# Nanobody substitutions against a Mycobacteriales oxygenase

The target is an ER-bound oxygenase mpaB/mpaB'/Rubber oxygenase catalytic domain-containing protein from Mycobacteriales.

Target sequence: MTVRAGSLLRRHLGDRRFLLTLPRAVGLQVLHPVIATALVEHAPYRLWLHKRRTVSQMIYLAHSGRTADSVIRFAHEHVKGVDDRGLRYHALHPEVFLFQHATYVETLMTAAEVYGPALTADDRELLYQQTCDWYRTYGVSDRDLPPTWSDFTDYFTEACATRLRRSPAADELRDQVLRPDEWIVRHLPDGAVRALQHPRAVELFDIPRRPADAATLRAVAATVRTGFALAPSRIRRVSQARLPQREISEGPPAPRADDPCPVR

Starting nanobody, numbered sequentially: QVQLQESGGGLVQPGGSLRLSCAASGSISSIDVMGWYRQAPGKQRELVAAITRRGRAAYADSVKGRFTISRDNAKNTVYLQMNSLKPEDTAVYYCTASPFFSPEAYWGQGTQVTVSS

Structure prediction before any mutation:
Amino acid sequence: MTVRAGSLLRRHLGDRRFLLTLPRAVGLQVLHPVIATALVEHAPYRLWLHKRRTVSQMIYLAHSGRTADSVIRFAHEHVKGVDDRGLRYHALHPEVFLFQHATYVETLMTAAEVYGPALTADDRELLYQQTCDWYRTYGVSDRDLPPTWSDFTDYFTEACATRLRRSPAADELRDQVLRPDEWIVRHLPDGAVRALQHPRAVELFDIPRRPADAATLRAVAATVRTGFALAPSRIRRVSQARLPQREISEGPPAPRADDPCPVR
Amino acid sequence: QVQLQESGGGLVQPGGSLRLSCAASGSISSIDVMGWYRQAPGKQRELVAAITRRGRAAYADSVKGRFTISRDNAKNTVYLQMNSLKPEDTAVYYCTASPFFSPEAYWGQGTQVTVSS
């Protein structure tokens, strides 16, 4: 099964507003002890260069019509080790992979709320179902995949409450999360990056709660809403979502065996 | 645009119980997650419990088995039943509410819970 052309998922995942919301997903990911440890131990790049590579490949694969399961399985088979508490981990463990996917699902929905256009309840459920179809293209177990948007909110609330902590690996990555230095996200004011963070990330990273940060994000959001209302498609779309067939084949390289688990 | 009003705090002996309440008003149609945080003197604020619109609850390890969070959607109210209270539960307890997607959460003013022996 592939991500369908013209779907809500392709429109939202291929929209640069998704990229402008990524600090939210990445903040949660680096607070997952397994994900953070894998990033520190196996990523050859600073955080946002790594995310530029892996998220771009995720978007490329989703828009290319290819089955991603062999690529994901090959890249993840060798990403394993021991976390900060001495527990063994593996990047293909369904619980870890599902959580990383879930942060992107939540970020897709948040991007619509922050930058527009807002989703109706019906479109939210449809978009969620399309993210479930997307998850199944990776060939990992879908046993724990929440079947509805409401089930997803139950899952994600519990996962963020119980599975995140400020590990030593998270401490190494904290400043990189809060001050992006690569990709379109480097242009976000630091206040907007802080204001985008999930409440659990705000708590665990002890991120200052400043009224000016909320105002900064609202100003960025107003600018983005106006600009996207007027911009041509080539400005709104992620390069990997709008490239001709030839340029798609020249997309980011497949993950190497020693890379941390790329998320789609 | 959402207001949260806590009640039910107070002074209690070790082993006692308290029930906290928090009522939400204002633009409440978008609230998905409600919960409780606490902050003891000289410590960072920490999550105590959270509950979704459908009633899925999650608890911090330090309170699991002793505290129960519940929610009445008709009244837009969340409750925290605190049993077997210990001196280390002494803190200001804050109600929180958020839309699932919003980068901002709403916070109450806090209610003091003191467990004294």

All structures and binding outcomes here are computational predictions, and none has been measured.

## A to H at position 50, R to Y at 56, F to Y at 101, P to F at 103

How does the nanobody fare with these four aromatic substitutions in CDR2 and CDR3?

It ranks far worse than the start, which remains the working design. No reliable pose emerges. Originally, binder A50 grazes target T157, R56 forms a salt bridge with target E158, and F101 and P103 rest against target helices. Lost charge pairing or crowding could be responsible, but the effects cannot be separated.

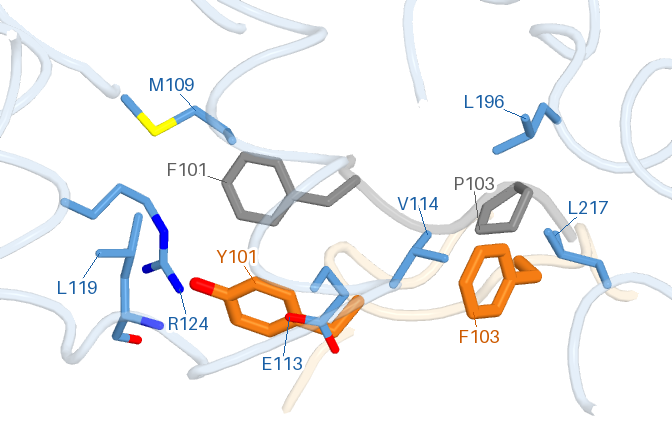
F to Y at 101 and P to F at 103 are overlaid on the earlier pose near target M109, E113 and V114, with old side chains gray, new ones orange and target residues blue. Throughout, dashed lines are the polar contacts of just the one model drawn; a bond that most other predictions lack is treated as absent in the text.

## F to G at position 101

What happens when this CDR3 residue loses its side chain?

The substitution is predicted to boost binding greatly and enters the working design. Binder F101 lay against target M109, E113, R124 and W149, while glycine keeps only the backbone hydrogen bond to target T110. The lost contacts do not explain the gain; perhaps a smaller, more flexible residue lets the loop settle.

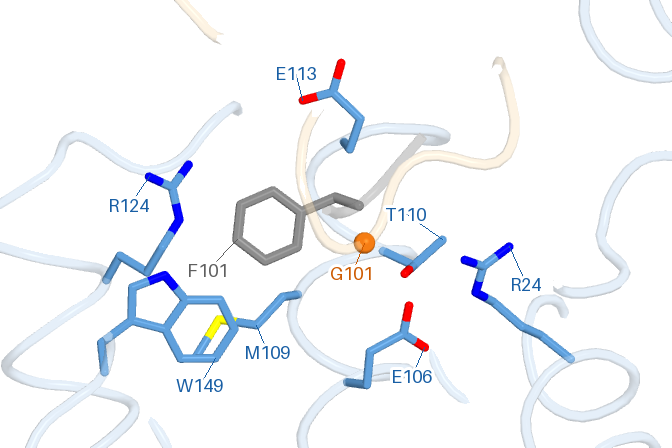
F to G at 101 is shown with target M109, T110, E113, R124 and W149.

## V to N at position 33, R to E at 54, R to Y at 56, E to I at 104

How do these substitutions across all three CDRs compare with the working design?

They underperform badly in silico and are dropped. The model cannot place this variant confidently. Binder V33 and E104 had little contact, but R54 formed salt bridges with target D151 and D154, and R56 with E158. Removing both positive charges and adding a negative one plausibly disfavors this acidic patch, though no substitution is isolated.

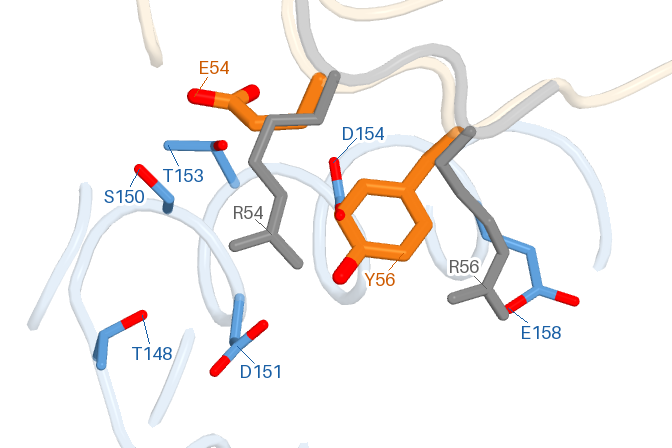
R to E at 54 and R to Y at 56 are overlaid on the earlier pose near target D151, D154 and E158.

## T to S at position 52

Does removing one methyl group in CDR2 matter?

The variant ranks far worse, so threonine stays. Binder T52 hydrogen-bonds to target D154 and touches T157, whereas the serine variant has no dependable pose. Serine retains a hydroxyl, so the methyl group may help with packing in this particular background.

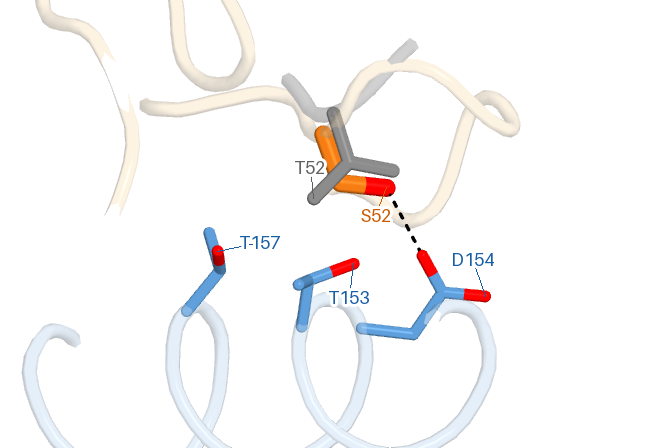
T to S at 52 is shown with target T153, D154 and T157.

## R to H at position 54, F to T at 100, S to H at 102, P to I at 103

What follows from combining one CDR2 substitution with three in CDR3?

By the model, this variant is much less likely to bind, and it is set aside. Its pose is uncertain. It gives up binder R54's salt bridges and F100's ring, which lay against target W149, F152 and F156. It also alters S102, whose backbone bonds to target R24, and P103, beside target V114 and L217. Any of these could contribute.

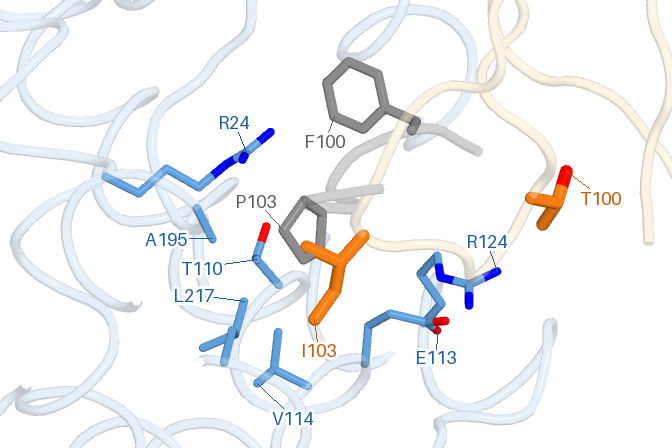
P to I at 103 and F to T at 100 are overlaid on the earlier pose, with target T110, V114 and L217 drawn.

## V to T at position 33

What does a hydroxyl do at this CDR1 position?

It is predicted to diminish binding sharply, and valine stays. Binder V33 only brushes target T157, while threonine hydrogen-bonds to it. The new bond does not account for the decline, although the cost of taking a polar group out of water might.

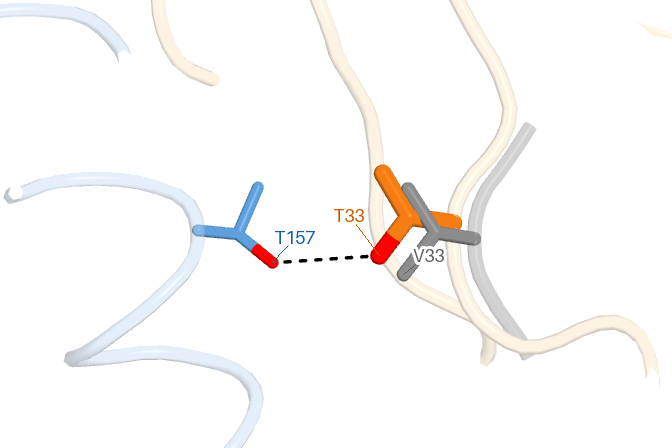
V to T at 33 is shown with target T157.

## T to S at position 52, R to S at 56, G to F at 101, E to P at 104

Where does this set of CDR2 and CDR3 substitutions rank?

It ranks far worse, leaving the working design unchanged. No trustworthy pose is found. The set removes binder R56's salt bridge to target E158, restricts the backbone at 104, and includes two residues that already fared poorly, S52 and F101. None can be singled out.

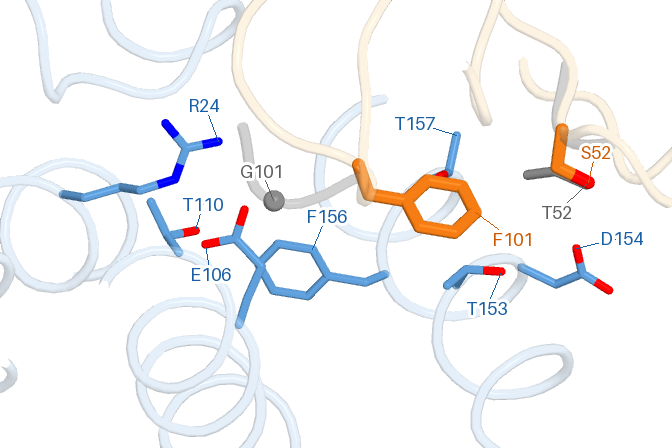
G to F at 101 and T to S at 52 are overlaid on the earlier pose near target T110, D154 and T157.

## S to V at position 102

How does a branched, nonpolar side chain fare here in CDR3?

It underperforms by a wide margin in silico and is discarded. The backbone of binder S102 hydrogen-bonds to target R24, which valine hardly reaches. Binder V33 and P103 gain packing against target T157 and L196, respectively, apparently too little to compensate. Valine may shift the loop's backbone.

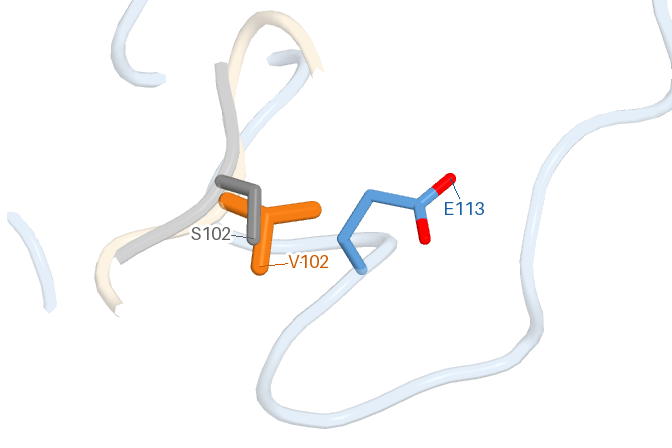
S to V at 102 is shown with target E113.

## V to I at position 33, R to Y at 54, Y to F at 59, G to Y at 101

What is the effect of these substitutions, spread along the binder?

The model makes binding much less likely, and none is kept. The pose is unresolved. Binder V33 and Y59 only skimmed target T157 and T162. Losing R54's salt bridges and restoring a ring at 101, near target T110, are likelier causes, though this step cannot confirm either.

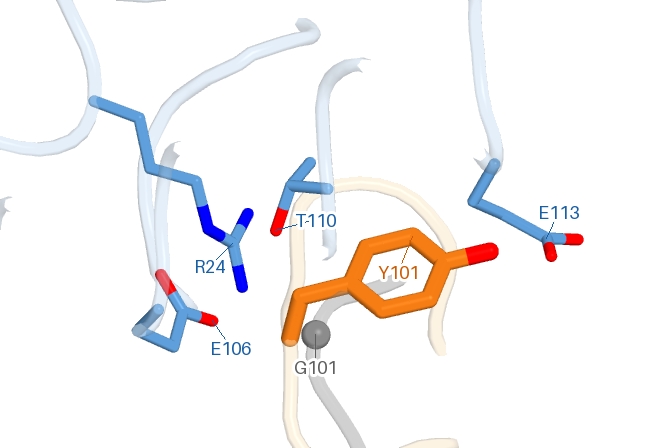
G to Y at 101 is overlaid on the earlier pose near target R24, E106, T110 and E113.

## T to L at position 52

How does leucine compare with threonine in CDR2?

Leucine ranks far worse and is not adopted. The variant has no convincing pose. Leucine is bulkier and lacks the hydroxyl of binder T52, which bonds to target D154, suggesting that this spot suits a small hydrogen-bond donor.

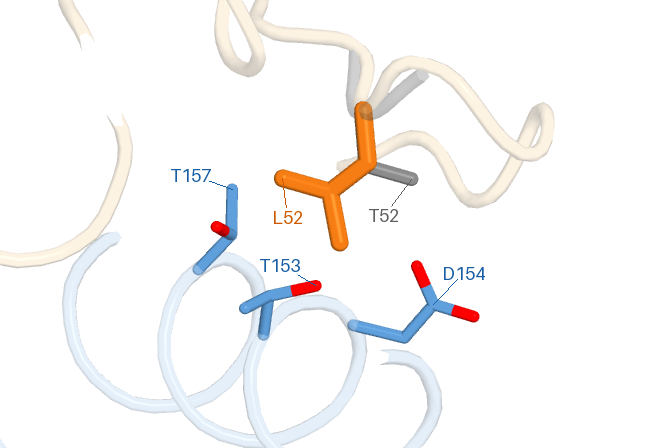
T to L at 52 is overlaid on the earlier pose near target T153, D154 and T157.

## P to V at position 103

What happens when valine replaces this CDR3 proline?

The variant outperforms the working design in silico and replaces it. Binder P103 touches target V114 and L217; valine keeps both contacts and adds L196. Its branched side chain probably fits this hydrophobic patch better, and its backbone can donate a hydrogen bond, unlike proline's.

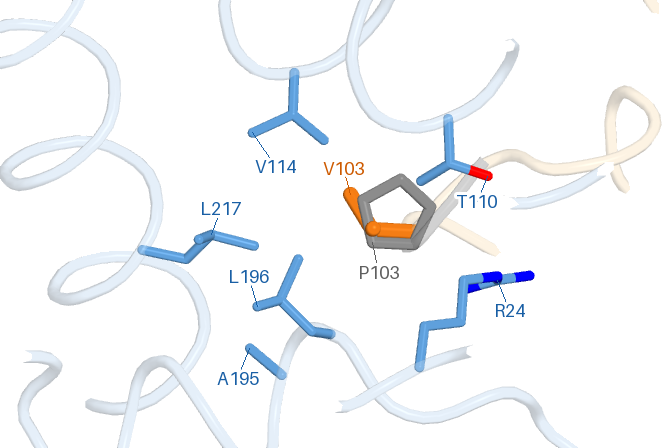
P to V at 103 is shown with target V114, L196 and L217.

## T to S at position 52, A to G at 58, S to Y at 98, F to I at 100

How do these paired substitutions in CDR2 and CDR3 fare together?

They are predicted to boost binding, and all four join the working design. Binder Y98 reaches target H198 and P199, where serine had no stable contact. I100 keeps target W149, T153 and F156 but loses E106 and F152. G58 loosens the contact with target E158, and G101 loses its bond to target T110, while V33, R54 and R56 gain packing.

Binder S52 preserves threonine's contacts, so its poor showing alone seems to depend on context. The tyrosine's added surface may help, but credit belongs to the set.

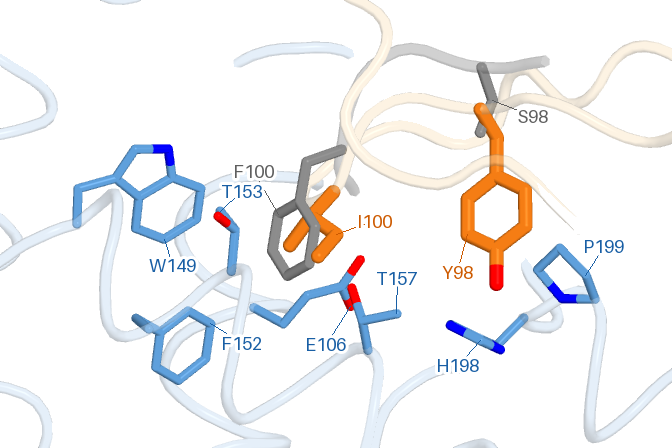
F to I at 100 and S to Y at 98 are shown with target W149, T153, H198 and P199.

## E to L at position 104

What does removing this CDR3 charge do?

The variant is far less likely to bind, by the model, so glutamate stays. Binder E104 sits near the like-charged target E113, yet leucine yields no reliable pose. The contacts do not explain this; glutamate may support the loop's shape or solvation.

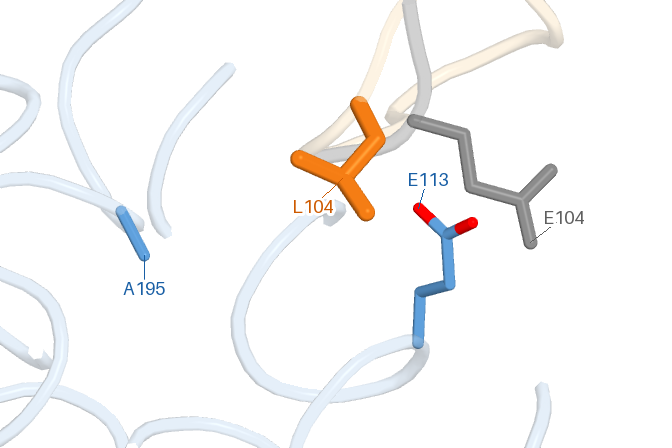
E to L at 104 is shown with target E113 and A195.

## I to Q at position 100

How does a polar amide fare at this CDR3 position?

It ranks far worse, and isoleucine is retained. Binder I100 nestles against target W149, T153 and F156, while the glutamine variant cannot be placed with confidence. This largely aromatic surface probably favors a nonpolar partner.

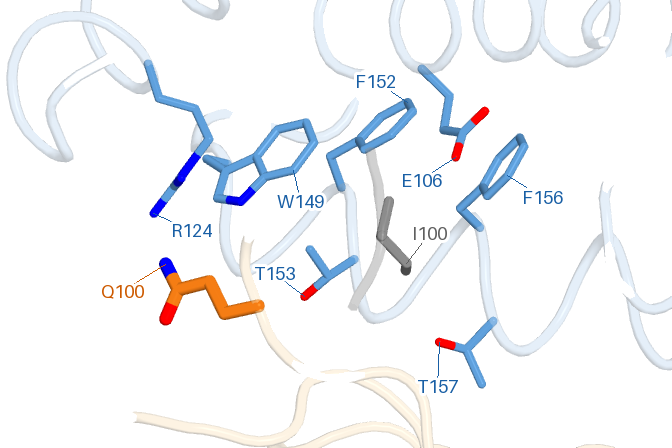
I to Q at 100 is overlaid on the earlier pose near target W149, T153 and F156.

## The resulting design and the target's preferences

The best design carries S52, G58, Y98, I100, G101 and V103. It ranks far better than the start and has a confidently predicted interface.

Its sequence is: QVQLQESGGGLVQPGGSLRLSCAASGSISSIDVMGWYRQAPGKQRELVAAISRRGRAGYADSVKGRFTISRDNAKNTVYLQMNSLKPEDTAVYYCTAYPIGSVEAYWGQGTQVTVSS

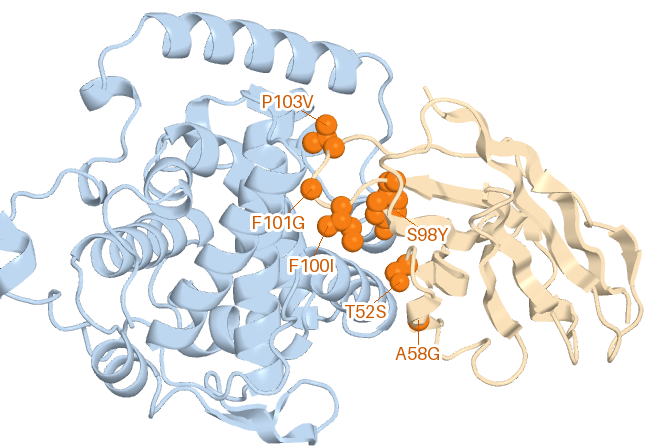
The final complex shows the target in pale blue, the binder in pale orange and the substituted side chains as orange spheres.

The predictions favor a CDR2 that complements the target's acidic D151, D154 and E158, with arginines at 54 and 56 and a small hydroxyl-bearing residue at 52. The arginines are only replaced in combinations, so their individual importance is inferred. Binder framework residues Y37 and L47, never varied, rest against the target's E203 and R200, respectively.

In CDR3, the model favors a hydrophobic residue at 100 against target W149 and F156, glycine at 101, serine at 102 by target R24 and E113, and valine at 103 against target V114, L196 and L217. Tyrosine at 98 extends the interface to target H198 and P199, though it is never tested alone.

The predictions argue against rings at 101, glutamine at 100, threonine at 33, valine at 102, leucine at 52 or 104, and stripping positive charge from CDR2.